# Design review: an antibody Fv against holo-[acyl-carrier-protein] synthase

The antibody covered a mostly helical surface of holo-[acyl-carrier-protein] synthase from Gammaproteobacteria, where arginines and acidic side chains lay among leucines, aromatic rings and a loop glycine.

Target sequence: MAVIIGIGVDIVDVNRIARLLDRFGYRFLRKILVEREFKAELSERRLAAYLAKQFAAKEAVSKALGTGVRAGVGFRSIKVLRDPYGKPYVELSGQAAEQAEMLGARFIHISLSDERDFAIAYATASSMI

Starting Fv: VH: QVQLQESGPGLVKPSETLSLTCTVSGFSVTDHPLHWVRQAPGKGLEWLGVIDQDGSTTYNTPFTSRLTISVDTSKNQFSLKLSSVTAADTAVYYCARSVYQAFDHWGQGTLVTVSS VL: EIVLTQSPDFQSVTPKEKVTITCRASQSVYTDVHWYQQKPDQSPKLLIKHASQLQSGIPSRFSGSGSGTDFTLTINSLEAEDAATYYCQQTDDLPLTFGQGTKLEIK

Predicted starting complex, target first:
Amino acid sequence: MAVIIGIGVDIVDVNRIARLLDRFGYRFLRKILVEREFKAELSERRLAAYLAKQFAAKEAVSKALGTGVRAGVGFRSIKVLRDPYGKPYVELSGQAAEQAEMLGARFIHISLSDERDFAIAYATASSMI
Amino acid sequence: QVQLQESGPGLVKPSETLSLTCTVSGFSVTDHPLHWVRQAPGKGLEWLGVIDQDGSTTYNTPFTSRLTISVDTSKNQFSLKLSSVTAADTAVYYCARSVYQAFDHWGQGTLVTVSS
Amino acid sequence: EIVLTQSPDFQSVTPKEKVTITCRASQSVYTDVHWYQQKPDQSPKLLIKHASQLQSGIPSRFSGSGSGTDFTLTINSLEAEDAATYYCQQTDDLPLTFGQGTKLEIK
Repeated sequence: MAVIIGIGVDIVDVNRIARLLDRFGYRFLRKILVEREFKAELSERRLAAYLAKQFAAKEAVSKALGTGVRAGVGFRSIKVLRDPYGKPYVELSGQAAEQAEMLGARFIHISLSDERDFAIAYATASSMI
Repeated sequence: QVQLQESGPGLVKPSETLSLTCTVSGFSVTDHPLHWVRQAPGKGLEWLGVIDQDGSTTYNTPFTSRLTISVDTSKNQFSLKLSSVTAADTAVYYCARSVYQAFDHWGQGTLVTVSS
Repeated sequence: EIVLTQSPDFQSVTPKEKVTITCRASQSVYTDVHWYQQKPDQSPKLLIKHASQLQSGIPSRFSGSGSGTDFTLTINSLEAEDAATYYCQQTDDLPLTFGQGTKLEIK
């Protein structure tokens, strides 16, 4: 029997992410992403959309864990990866993993969607699959 | 269709203020970061500073006390003022825009000579 | 401040030859290096962005590579119109900086 411990949703304006990328470049990327999440050779427009999805996903997961993301802390402890078939999945480390264990959250599930101007992410934290 | 064009006096006396304007067309001055770069005769490129989309500025270290970059959105222009100039400030001055940090469009440049 | 050192400072080359220009950063700049061409009495022109991405409208004989501290610009088959000064630029950290330039002349 699955027990839902928390849920989170976040929506991100792709244009806001594009502006931060345009202004700060890869310094902004490194605050949000770890190296394993870095996608090489995306066009500038596609990179902004990708980052918007990653940002929304990390926010949604932090909400499902009941913490929210604090001043850049936690973004890098919530990794949003793709399996060989392109399905997104989450790996937690550090503070995010500790919070998940405290809550008994054994599984994090996410779903991502984007449209021209927006990315949305939905996350669940559960004790069972 | 994207264009940047520098304008201003070509001759400035020592100790006075160098003032230049960059007129932008084909995009809004609030769309991308905008930069000033200079090049002394026979020398390389020197980045002076940037004004970003929200009006925040950052200046290269040697210029922090003398340089002001500002924007006039109603005229689609941004400007450079460099105070207390010396002969060392003689250079071609370029305005440029960056898109994802690469400077993809530059003005033609304007030579400013500092001489008594 | 991140110093970019180009090599060579000057090179005289024969048309149709391959030319390689290097740019070394004093600390890692990841892939935030861009290359510009400047012909006499002209403004700089963007050739390569983010180490390896060819700018729209630039001939395919130009290419770039590198990450971290070591970057190269390559012109596969030099043409007479490629006589110019070439600059690398880093945009990883403020202040933004340029290399000292590499001047190419045609023999």

All structures were computer models, and every effect on binding was predicted from them rather than measured. Numbering is sequential along each chain, and antibody residues are marked heavy or light.

In the starting model, the heavy loops gathered around target D22 and R23. The light chain met target Y26 and R30, and its framework reached target E44.

## 1. Light T31V

Light T31V, in CDR-L1, was predicted to be tolerated, and the starting design remained the running best. Threonine had only grazed target Y26, whereas valine, with a methyl in place of the hydroxyl, rested against it. The added nonpolar contact brought no evident benefit.

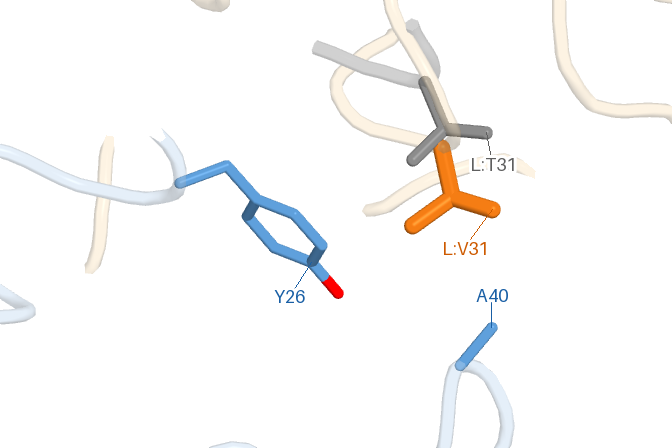
Light T31V near target Y26 and A40, with the old side chain gray, the new one orange and target residues blue. Each close-up shows one of several predicted models, with close polar atoms joined by dashes; a bond that most other predictions lack is treated as absent in the text.

## 2. Heavy V99A

Heavy V99A, in CDR-H3, gave a large predicted loss. Valine had made only marginal contact with target D22 and E44, yet the alanine variant could not be placed reliably on the target. The branched side chain may have supported the loop's shape.

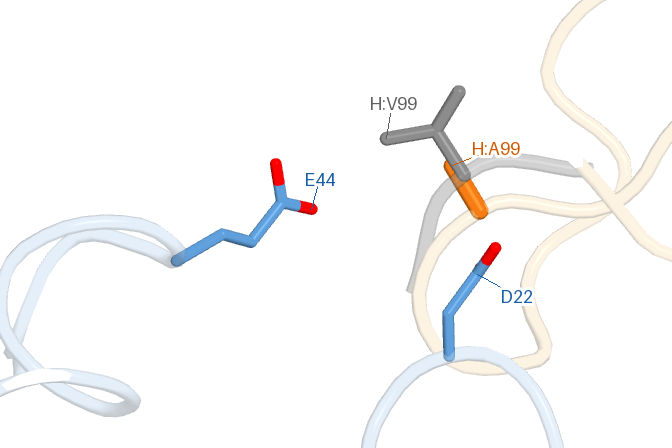
Heavy V99A beside target D22 and E44.

## 3. Light T31M

Light T31M performed on a par with the running best in silico and was not kept. Methionine, like valine, turned a glancing approach to target Y26 into packing. Neither helped, suggesting that nonpolar contact from this CDR-L1 position mattered little.

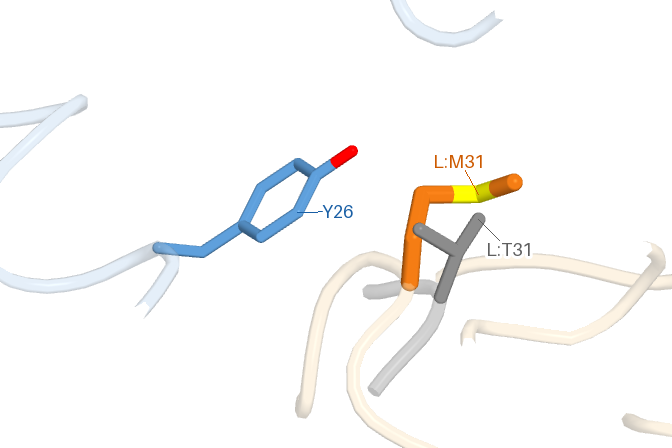
Light T31M next to target Y26.

## 4. Heavy H32K

Heavy H32K, in CDR-H1, outperformed the starting design in silico and became the running best. Histidine had hydrogen-bonded to target D22; lysine lay against it and formed a salt bridge. A dependable positive charge probably suited that carboxylate better than a mostly neutral ring.

Wider shifts may also have contributed. Heavy V99 and Y100 gained packing with target E44 and L47, respectively, and light D32 exchanged packing against target Y26 for a salt bridge to target R30. Heavy D52 lost its packing against target R23, and heavy Q101 its hydrogen bond to the target D22 backbone.

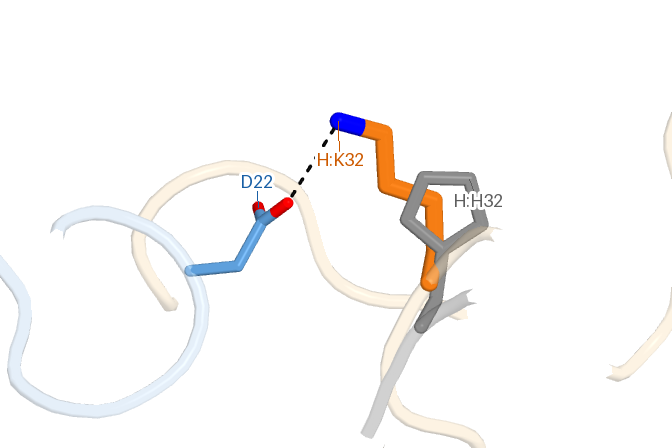
Heavy H32K with target D22.

## 5. Heavy D52P

Heavy D52P, in CDR-H2, was predicted to be neutral and was not carried forward. Proline gave up aspartate's salt bridge to target R23 and scarcely reached that residue. Heavy S56 gained a hydrogen bond to the same arginine, which may have compensated.

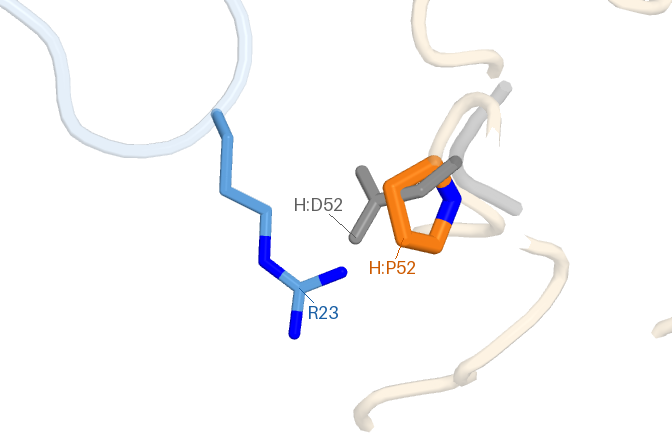
Heavy D52P near target R23.

## 6. Light H50M

Light H50M, in CDR-L2, was predicted to be severely damaging. Both side chains lay against target Y26, but with methionine, light Q53 lost its hydrogen bond to that tyrosine. Histidine's flat, polar ring may have organized this corner in a way a flexible chain could not.

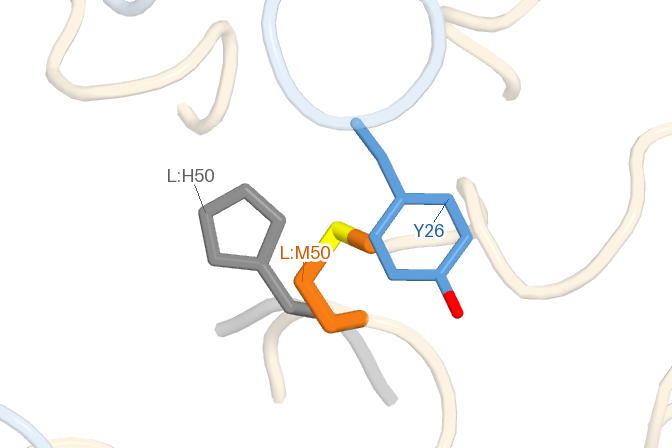
Light H50M beside target Y26.

## 7. Heavy V99T

A predicted gain came with heavy V99T, which joined heavy H32K in the running best. Threonine sat against target E44, as valine had. Elsewhere, heavy D52 regained packing with target R23, and heavy Q53 lost its hydrogen bond to target D22. These contacts did not clearly explain the gain. Threonine plausibly preserved the branching that alanine lacked while offering a more polar surface to an acidic neighbor.

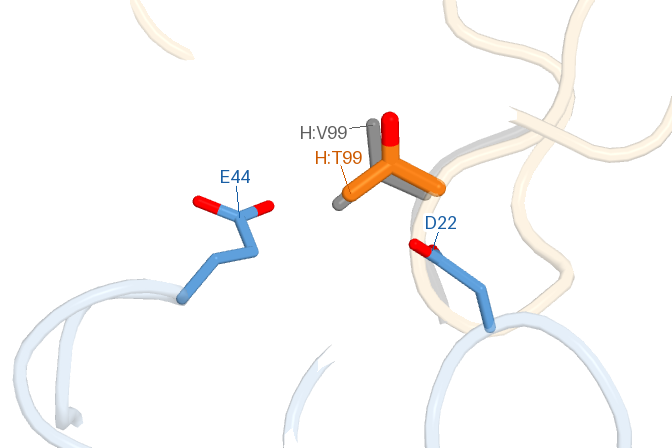
Heavy V99T with target D22 and E44.

## 8. Heavy P33N

The heavy P33N variant underperformed the running best by a wide margin in silico. Proline in CDR-H1 had rested against target D22, while asparagine only brushed target D22 and R23. Losing both the ring's fit and its backbone restraint, with no new hydrogen bond to the target, was a likely cause.

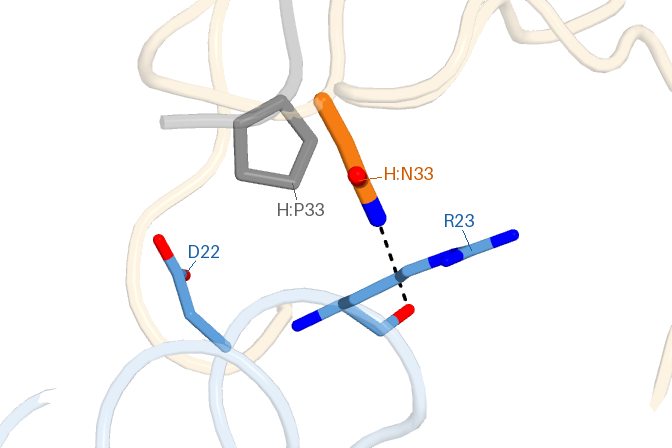
Heavy P33N near target D22 and R23.

## 9. Light Y30F

Light Y30F, in CDR-L1, was predicted to be tolerated, leaving the running best unchanged. Phenylalanine kept tyrosine's packing against target R30, so the hydroxyl appeared dispensable.

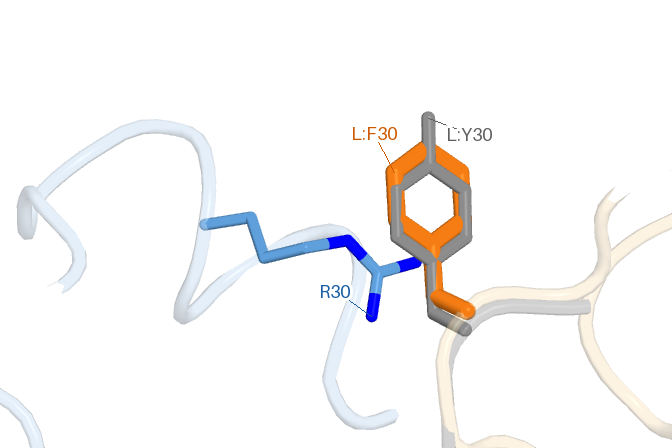
Light Y30F alongside target R30.

## 10. Heavy P33Y

Heavy P33Y produced a steep predicted loss. Proline had fitted against target D22, but the tyrosine variant yielded no trustworthy binding arrangement from which to read contacts. Crowding was possible, although the loss with the smaller asparagine also pointed to a need for proline's own shape.

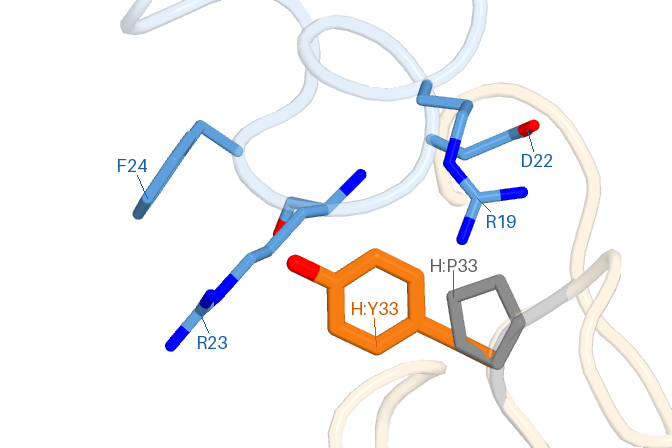
Heavy P33Y, laid onto the earlier design's pose, with target R19, D22, R23 and F24.

## 11. Light D32S

Light D32S, in CDR-L1, was predicted to be highly damaging. Aspartate's salt bridge to target R30 disappeared, and serine merely skimmed target Y26. Heavy T99, heavy Y100 and light Q53 lost contacts with target E44, L47 and Y26, respectively, although heavy Q101 regained its bond to the target D22 backbone. The charge pair may have helped seat both chains.

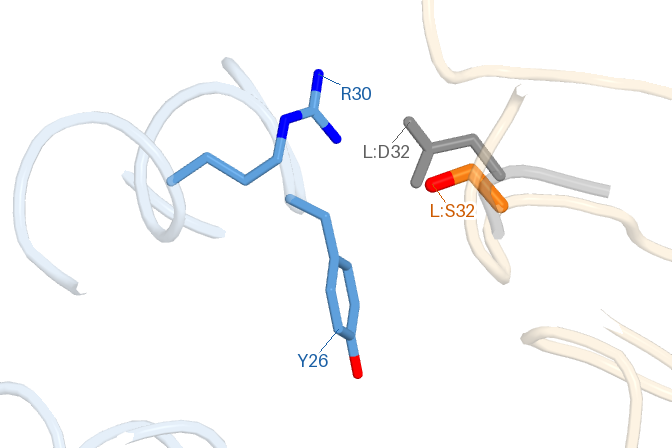
Light D32S with target Y26 and R30.

## 12. Light Y30G

Light Y30G underperformed in silico. Without the ring, the position hardly reached target R30. Salt bridges from heavy D54 to target R23 and from light K49 to target E44 also went, while new polar contacts included one from heavy K32 to target E44. Since phenylalanine had been tolerated, ring packing seemed to be the useful feature.

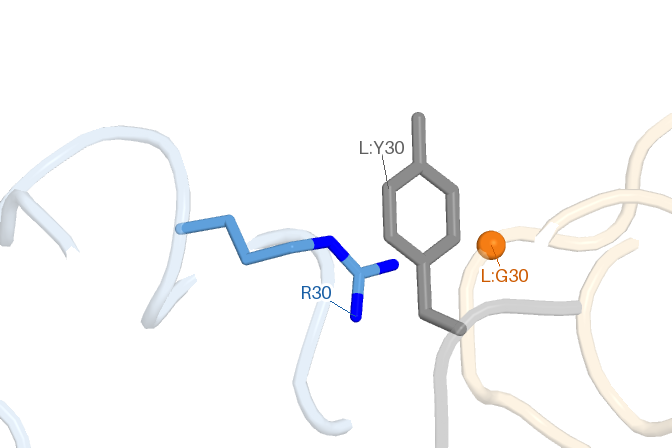
Light Y30G beside target R30.

## 13. Light D32M

A large predicted loss followed light D32M. Methionine abandoned the salt bridge to target R30 and settled against target Y26, as did light Y30, while light H50 and Q53 lost their contacts with that tyrosine. Neither a small polar residue nor a longer nonpolar one could replace aspartate, suggesting that its charge mattered.

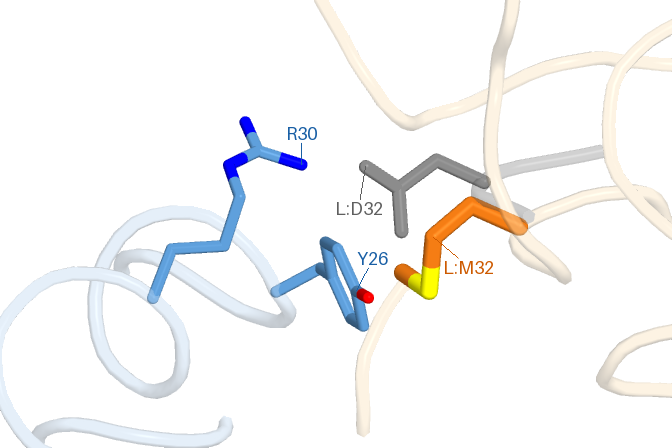
Light D32M near target Y26 and R30.

## 14. Light H50P

Light H50P greatly underperformed the running best in silico. Proline still met target Y26, but CDR-H3 contacts shifted. Heavy Y100 gained packing with target Y26 while losing target A18 and its backbone hydrogen bond to target D22, and heavy Q101 left target G25. As with methionine, simply touching the tyrosine seemed insufficient, and proline may also have distorted CDR-L2.

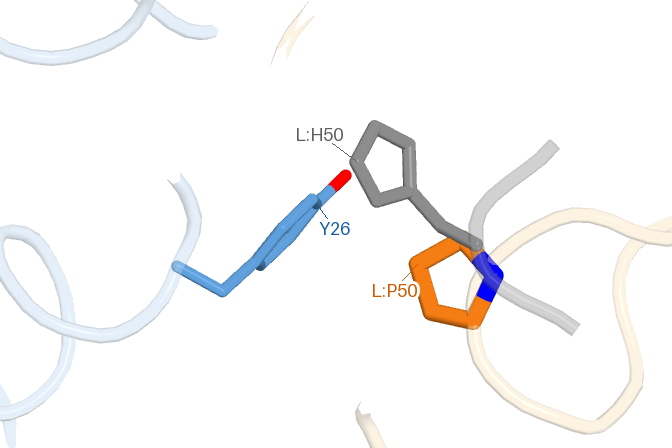
Light H50P next to target Y26.

## 15. Heavy Q101H

Heavy Q101H, in CDR-H3, was predicted to be advantageous and entered the running best. Glutamine had hydrogen-bonded to the target R23 backbone and rested against target G25. Histidine bonded to the backbone of both and lay across target R23, F24 and G25, although heavy D52 lost its packing with target R23. The ring probably suited the backbone left accessible by glycine, combining a flat face with hydrogen-bonding nitrogens.

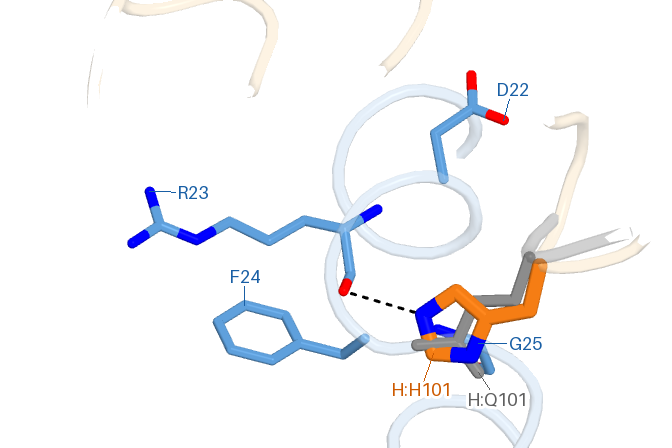
Heavy Q101H with target D22, R23, F24 and G25.

## The resulting design and what the target favored

The overall best carried heavy H32K/V99T/Q101H with the light chain unchanged. It far outperformed the start in silico, and its interface was modelled with confidence.

Final Fv: VH: QVQLQESGPGLVKPSETLSLTCTVSGFSVTDKPLHWVRQAPGKGLEWLGVIDQDGSTTYNTPFTSRLTISVDTSKNQFSLKLSSVTAADTAVYYCARSTYHAFDHWGQGTLVTVSS VL: EIVLTQSPDFQSVTPKEKVTITCRASQSVYTDVHWYQQKPDQSPKLLIKHASQLQSGIPSRFSGSGSGTDFTLTINSLEAEDAATYYCQQTDDLPLTFGQGTKLEIK

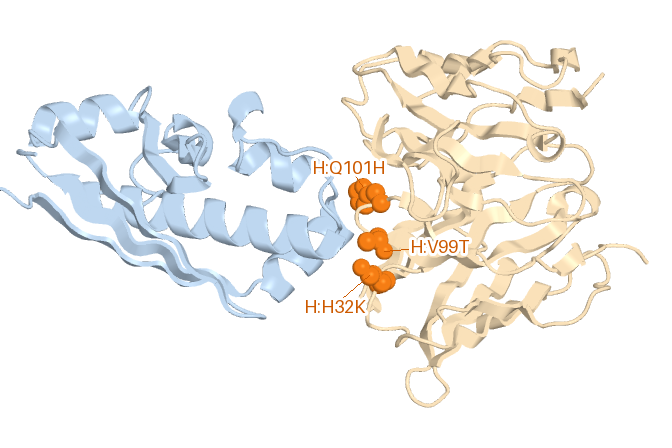
The whole final complex, with the target pale blue, the binder pale orange and side chains that differ from the start as orange spheres.

The predictions favored complementary charge at particular sites: lysine at heavy 32 for target D22, and aspartate at light 32 for target R30. Salt bridges also joined heavy D52 and D54 to target R23, light K49 to target E44, and light D92 to target R27 and R30. Of these, only heavy D52 was edited, and it appeared replaceable.

For shape, the predictions favored proline at heavy 33, a branched, polar threonine at heavy 99, histidines at heavy 101 and light 50, and an aromatic ring at light 30. Heavy Y100, never varied, spanned target A18, L21, D22, E44 and L47.

They argued against trimming heavy 99 or light 30 to a minimal residue, removing the charge at light 32, or replacing heavy P33 or light H50. Extra nonpolar contact with target Y26 offered no predicted gain from light 31, and from light 32 it accompanied a large predicted loss.